The target is a maltose acetyltransferase domain-containing protein from Akkermansia muciniphila.

Target sequence: MRDEAEDFLETAHPDALRQIARARELTREYYFSAYSDTRRRSEILRELLGGIGDNVMIDTPFHCDYGKNIFLGNNVVINMNCILVDNAPIRIGSQVLIASNVQIYTASHPVLPQERLVTGWKKGKGTFFRPYALPIEIEDQV

Starting binder sequence: MIRLRRDREDPTRFVVTDPDGLEYIFDPDGRPIHMPDGNLEVRLAPDPSGALAILDIINHPYRRR

The two are predicted to dock like this:
């Protein structure tokens, strides 16, 4: 029972790696696509994202891990250089403008090594439960 | 769940709610008005277009800072 192999490889699980690799292929193609090729850019986003409404513009570069955990409503703009780390769902409502260089991280890690200290409440806090992926919702008109 | 919304009493302000229901409140420029003793590290910044720039949201369930 190599449970630590499970922990250490959780983000390296073959299915996760294939999804991430596919997302990397799609975001790379999107980055290099001609802005005038609106049909292909729309096709890329619909394959990449878990859901996308009408009148959505995503500028480049755009980064995510899976894409399939990202759900966008209608009338959404995501400006350039945004990173959405979607280990859990990221839901963005309608009429939302996301500025450039925005980073939305559903996965979080203890920043300080001591956060895994045994003194941190020995009540069986999941010492192997490193950061949960917590869903993030951005309501309409934010 | 972590939720970002506009303040209902003053829509020029922003509110981030952590999974425990604690509210982190920010002014229109993204400066903190109220930072409860919770586990979120939240940085917001103004955007000239009036959109909110979210620099990061990091949950630290093991420490207070």
């Amino acid at each position: 029972m190599r449970d630590e192999a499970e922990d250490f490889l959780e983000t390296a699980h073959p299915d996760a790696l294939r999804q991430i690799a596919r997302a990397r292929e799609l975001t790379r193609e999107y980055y290099f696509s001609a802005y005038s090729d609106t049909r292909r850019r729309s096709e890329i986003l619909r394959e990449l994202l878990g859901g996308i409404g009408d009148n959505v513009m995503i500028d480049t570069p755009f980064h995510c891990d899976y894409g399939k955990n990202i759900f966008l409503g209608n009338n959404v703009v995501i400006n350039m250089n945004c990173i959405l780390v979607d280990n859990a769902p990221i839901r963005i409502g309608s009429q939302v403008l996301i500025a450039s260089n925005v980073q939305i991280y559903t996965a979080s890690h203890p920043v300080l090594p001591q956060e895994r200290l045994v003194t941190g409440w020995k009540k069986g806090k999941g010492t192997f439960f490193r950061p949960y992926a917590l869903p993030i919702e951005i309501e309409d008109q934010v | 769940m972590i939720r970002l919304r506009r303040d209902r009493e003053d829509p020029t302000r922003f509110v981030v709610t952590d999974p425990d229901g604690l509210e982190y409140i920010f002014d229109p420029d993204g400066r903190p008005i109220h930072m409860p003793d919770g586990n979120l590290e939240v940085r917001l910044a103004p955007d000239p277009s009036g959109a909110l720039a979210i620099l990061d949201i990091i949950n630290h369930p093991y420490r207070r800072r």

Every structure and binding effect described here is computed, not measured.

## Step 1

What do L4A and R6Q, in the binder's first strand, do?

Predicted affinity falls, and the binder cannot be placed reliably. Originally, L4 pairs its backbone with target E137 and E139 and rests against I138 and V142, while R6 hydrogen-bonds to the target's Q141 backbone. Shortening these side chains may loosen that anchorage.

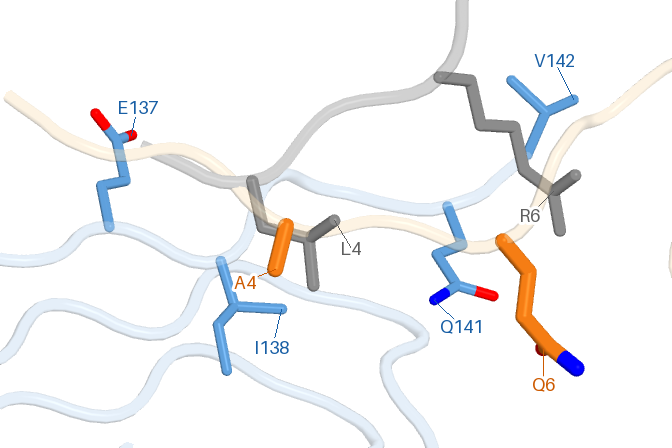
L4A and R6Q near target E137, I138, Q141 and V142, with old side chains gray, new ones orange and target residues blue. Dashes in these pictures mark polar contacts in a single prediction; the text goes by what most predictions agree on, which may be fewer bonds.

## Step 2

How does the binder fare with F14Y in strand 2 and D56Y in strand 5?

Predicted affinity hardly changes, so the starting binder remains the working design. Y56 reaches target Y105, whereas the aspartate only grazed Q103, but Y14 touches target V142 less than phenylalanine does. The effects may cancel, or both may be small.

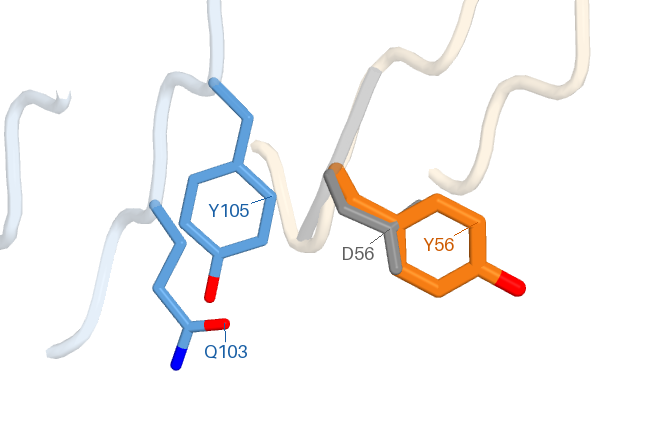
D56Y beside target Q103 and Y105.

## Step 3

What follows from I54H and D56Q, both in strand 5?

The modelled interface improves, and both mutations enter the working design. Q56 lies against target Y105. H54 only brushes target V102 and Q103, losing isoleucine's backbone hydrogen bond to Q103, but binder L52 gains backbone bonds to target L97 and A99. That new strand pairing may explain the gain, though neither mutation can be credited alone.

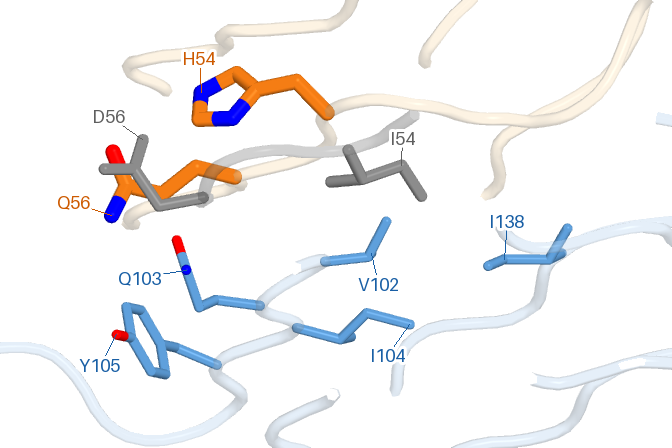
I54H and D56Q near target V102, Q103 and Y105.

## Step 4

What about R6E in strand 1 with N59V in strand 5?

This is a much poorer predicted binder, with no dependable pose. In the working design, R6 bonds to the target's Q141 backbone, and N59 makes a backbone hydrogen bond to S108 and touches L134. Glutamate cannot donate arginine's hydrogen bond and may be repelled by target E139.

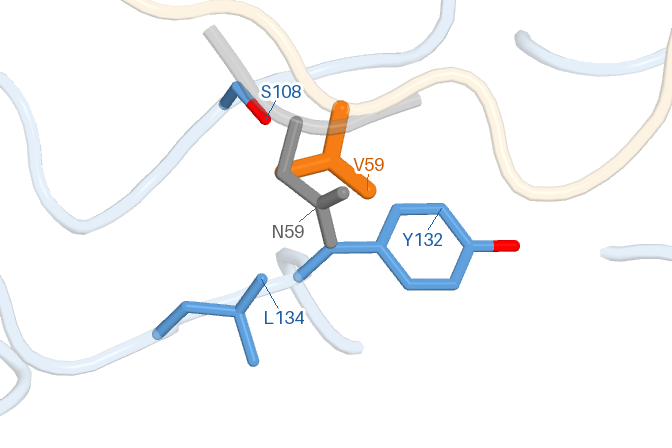
N59V near target S108, Y132 and L134.

## Step 5

How do L52I in strand 5 and H60Q in the following loop compare?

They are expected to hurt. I52 keeps the backbone bond to target A99 but loses the bond to L97 and the contact with I98, while Q60 largely withdraws from target V111. Isoleucine's branch near the backbone may disturb the strand pairing.

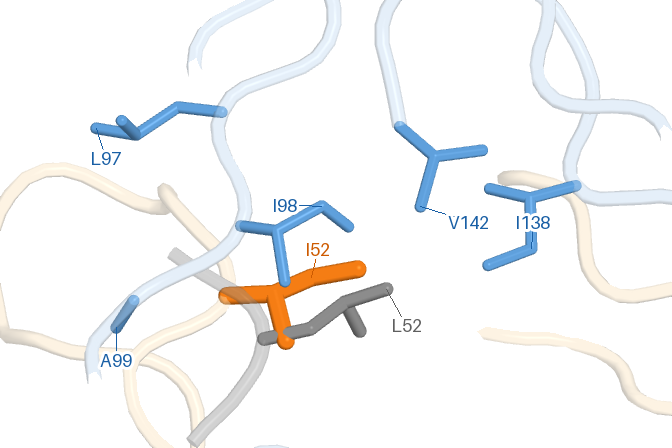
L52I among target L97, I98, A99, I138 and V142.

## Step 6

What happens with L4K in strand 1 and R63N in the tail?

Predicted affinity drops sharply, leaving the pose uncertain. R63 only skims target E115 in the working design, so the likelier cause is placing charged lysine where leucine meets the nonpolar target residues I138 and V142.

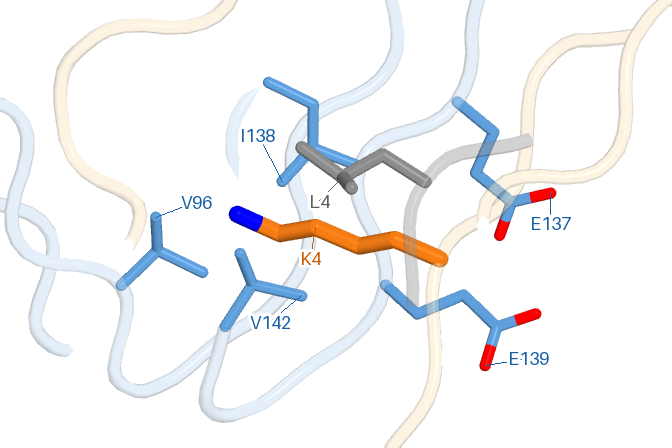
L4K, laid onto the earlier design's pose, near target E137, I138, E139 and V142.

## Step 7

How do F14I in strand 2 and P61S in the last loop affect the binder?

It is predicted to bind more weakly, despite some new contacts elsewhere. Position 14 touches target V142 lightly either way, while serine gives up most of proline's contact with target Y132. Losing a rigid ring against that tyrosine could contribute.

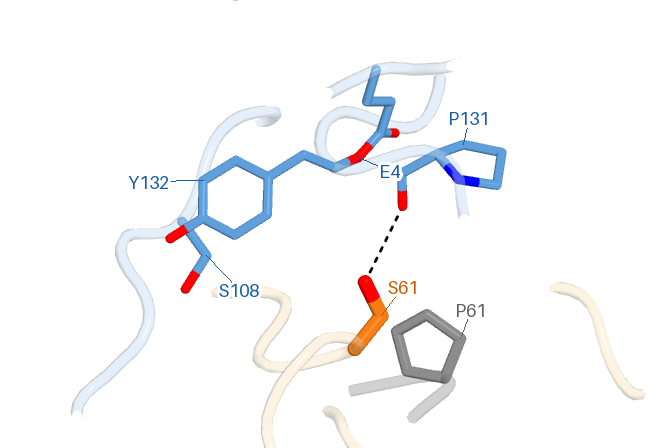
P61S near target S108, P131 and Y132.

## Step 8

What comes of M1E at the N-terminus and A53R in strand 5?

The modelled interface deteriorates. Methionine lies against target P135 and E137; glutamate keeps the P135 contact but brings a negative charge close to E137, suggesting repulsion. R53, like alanine, makes only glancing contact around target A99 to V102.

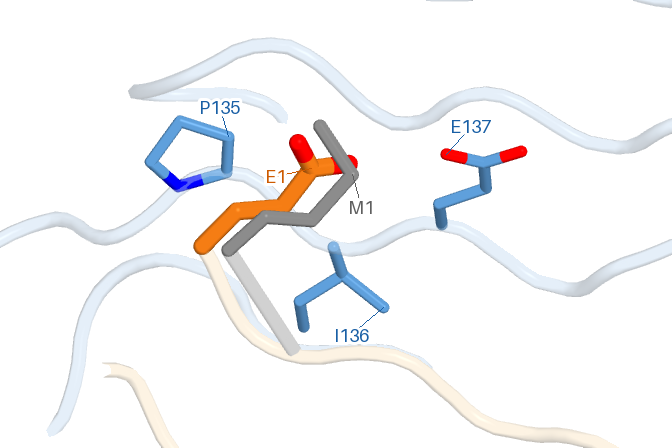
M1E beside target P135, I136 and E137.

## Step 9

What is the effect of E23D in strand 3 and P46F in strand 4?

Predicted affinity rises substantially, and both mutations are carried forward. Neither original residue touches the target steadily, nor does D23. F46, however, settles against target V142, and binder A51 gains contact with target A99. Covering the nonpolar valine with an aromatic ring is a plausible cause, though P46F is not tested alone.

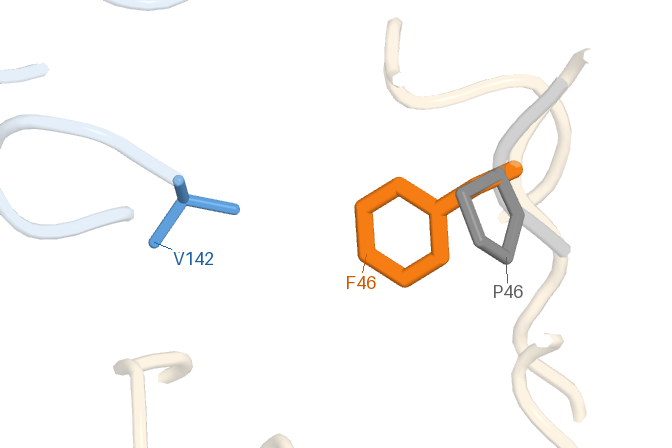
P46F beside target V142.

## Step 10

How does the design respond to R5I in strand 1 and F14M in strand 2?

It is predicted to bind far more weakly. Position 5 still touches target E139 and position 14 still touches V142, so the contacts offer little explanation. Losing a positive charge beside E139, or an aromatic ring beside V142, might matter.

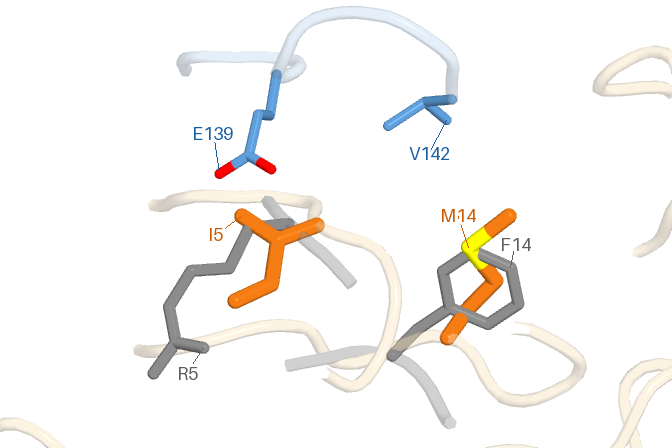
R5I and F14M near target E139 and V142.

## Step 11

What do I2F in strand 1 and L52F in strand 5 bring?

Predicted affinity falls steeply. Both keep their backbone bonds, with F2 adding contact with target I136 and F52 with I98, V102, I104 and I138. However, binder F46 leaves target V142, and P19 and N59 leave L134. The larger rings may displace other parts of the binder.

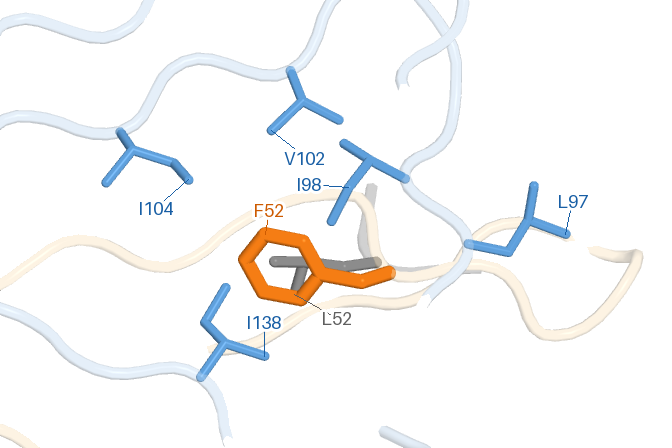
L52F among target L97, I98, V102, I104 and I138.

## Step 12

What about the loop mutation P19V with D47E in strand 4?

The modelled interface is about as good as before, and the working design stays. V19 touches target L134 less than proline does, while the longer E47 reaches target A99 more fully. Both positions seem to tolerate modest changes.

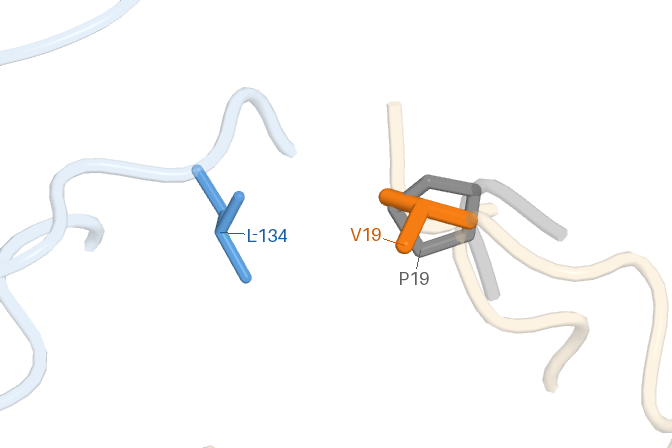
P19V beside target L134.

## Step 13

What happens when loop mutation P19R accompanies I57K in strand 5?

The pair is expected to hurt considerably. R19 keeps contact with target L134 and forms a salt bridge with target D7, but also approaches the positively charged target R2. K57 meets target Y105, whereas isoleucine grazed S108 and I136. The pose shifts, and binder I2, F46 and A51 lose nonpolar contacts, which may outweigh the gains.

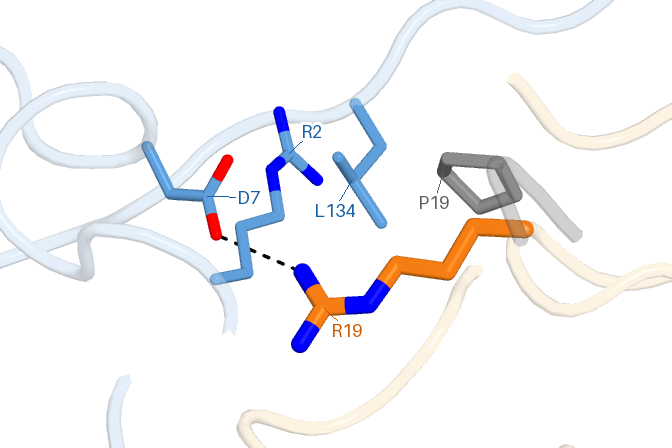
P19R near target R2, D7 and L134.

## Step 14

How do L4N in strand 1 and P61M in the last loop fare?

The result is a far poorer predicted binder whose placement is unreliable. Polar asparagine probably suits target I138 and V142 less than leucine does, and replacing the proline that rests on target Y132 may add to the cost.

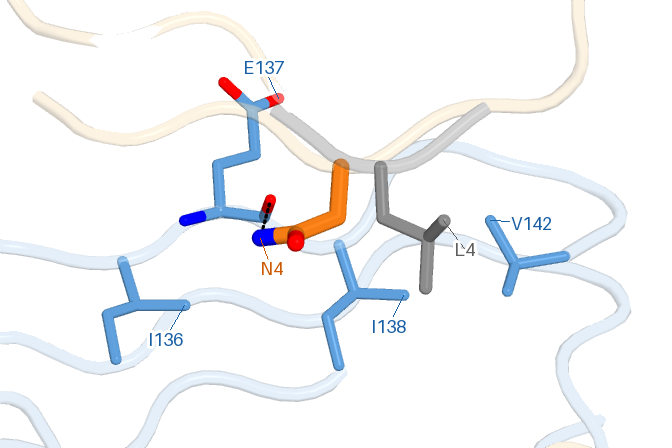
L4N near target I136, E137, I138 and V142.

## Step 15

What results from L4V in strand 1 and I58P in strand 5?

The modelled interface deteriorates markedly. V4 retains leucine's backbone bonds and nonpolar partners, but P58 loses isoleucine's contact with target V111, and binder N59 leaves target L134. Proline lacks a backbone NH and may distort the strand, though the smaller valine could also contribute.

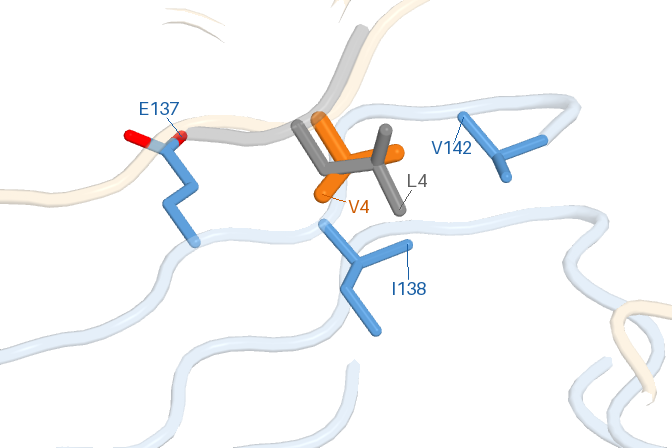
L4V beside target E137, I138 and V142.

## Step 16

What does R3A in strand 1 do alongside L52F in strand 5?

Predicted affinity declines greatly. Alanine gives up arginine's salt bridges to target E137 and E139, a likely cost. F52 contacts target V96, I98, I138 and V142 but loses the backbone bond to L97, and binder H60 leaves target V111.

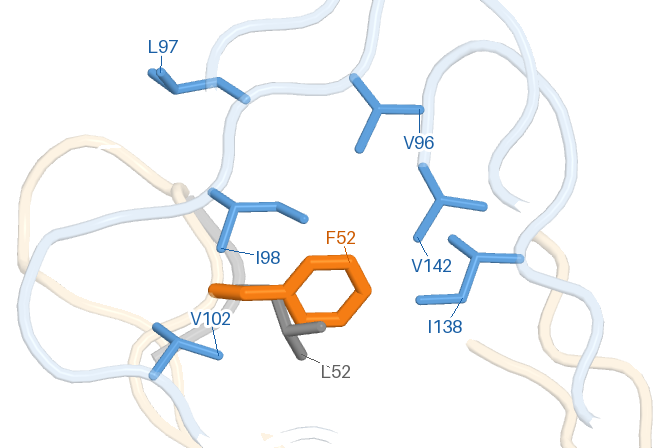
L52F among target V96, L97, I98, I138 and V142.

## Step 17

How do M1V at the N-terminus and L4Y in strand 1 compare?

The binder is predicted to bind much more weakly. V1 loses contact with target E137, while Y4 keeps leucine's partners. Binder Q56 and N59 gain hydrogen bonds, but F46 leaves target V142 and H60 leaves V111. Tyrosine may crowd the space around V142.

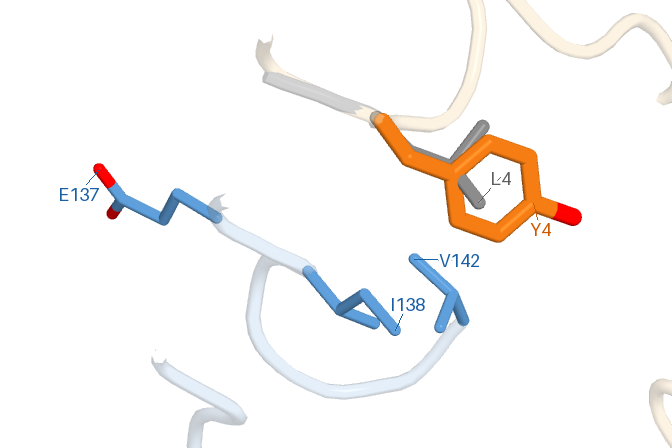
L4Y beside target E137, I138 and V142.

## Step 18

What follows from F14L in strand 2 and D47S in strand 4?

They are expected to hurt substantially. L14 only brushes target V142, and S47 loses aspartate's faint contact with target A99. These small changes explain little, although only the design with aromatic tyrosine has held level after replacing F14.

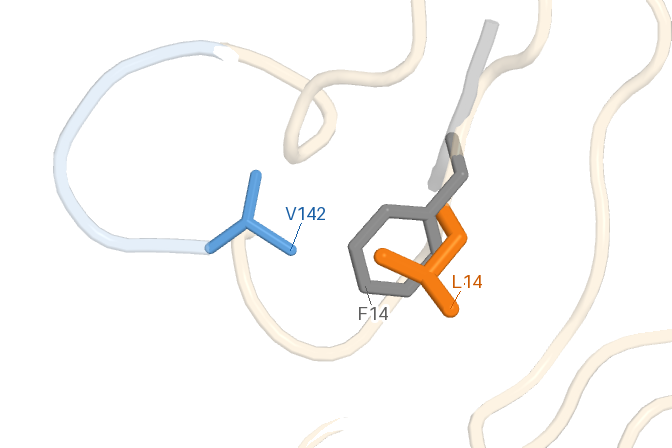
F14L beside target V142.

## Step 19

What is the outcome of R5N in strand 1 with L52F in strand 5?

Predicted affinity is far lower. N5 still touches target E139 but lacks arginine's charge. F52 keeps its backbone bonds and contacts target V96, I98, I138 and V142, while binder H60 leaves target V111. Every L52F design fares far worse, whatever its partner mutation, suggesting the ring is too bulky here.

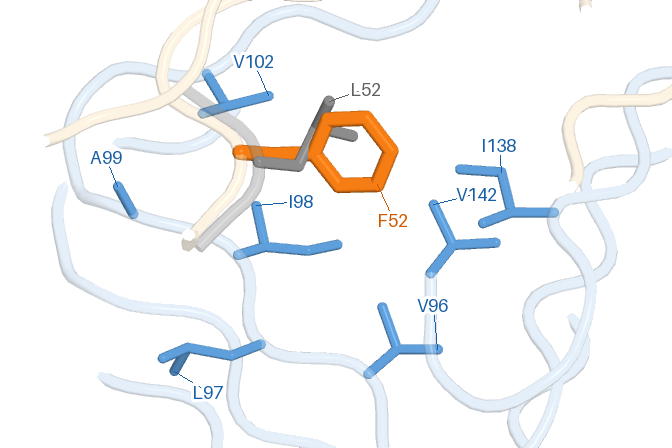
L52F among target V96, L97, I98, A99, I138 and V142.

## The final design

The best design overall comes from step 9 and carries E23D, P46F, I54H and D56Q. It is a far better predicted binder than the start, with a confidently modelled interface.

Final sequence: MIRLRRDREDPTRFVVTDPDGLDYIFDPDGRPIHMPDGNLEVRLAFDPSGALAHLQIINHPYRRR

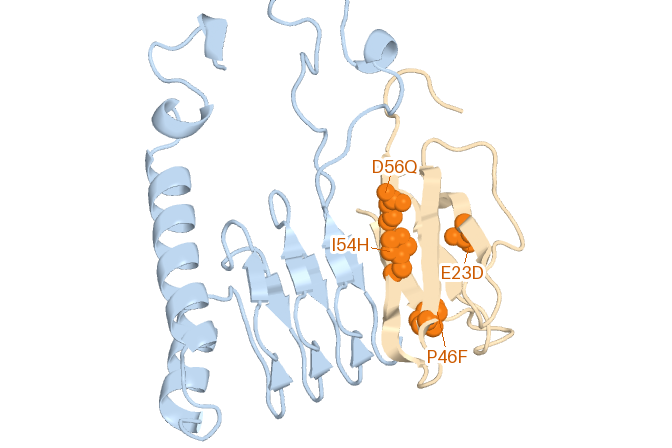
The final complex, target pale blue and binder pale orange, with side chains that differ from the start as orange spheres.

## What the target wants

The predictions favor backbone pairing along two target segments: binder I2 and L4 with target P135 to E139, and binder L52 with target L97 and A99. Leucine is preferred at both 4 and 52, and aromatic rings at 14 and 46 suit target V142.

They also favor arginines at binder positions 3, 5 and 6, along the acidic target stretch from E137 to Q141, and keeping binder I58 to P61 against target S108, V111, Y132 and L134.

Since mutations come in pairs, individual effects remain inferences. With that caveat, the predictions argue against negative charge at binder positions 1 and 6, small, polar or bulky replacements at 4, phenylalanine at 52, proline at 58, and new contacts that displace existing ones.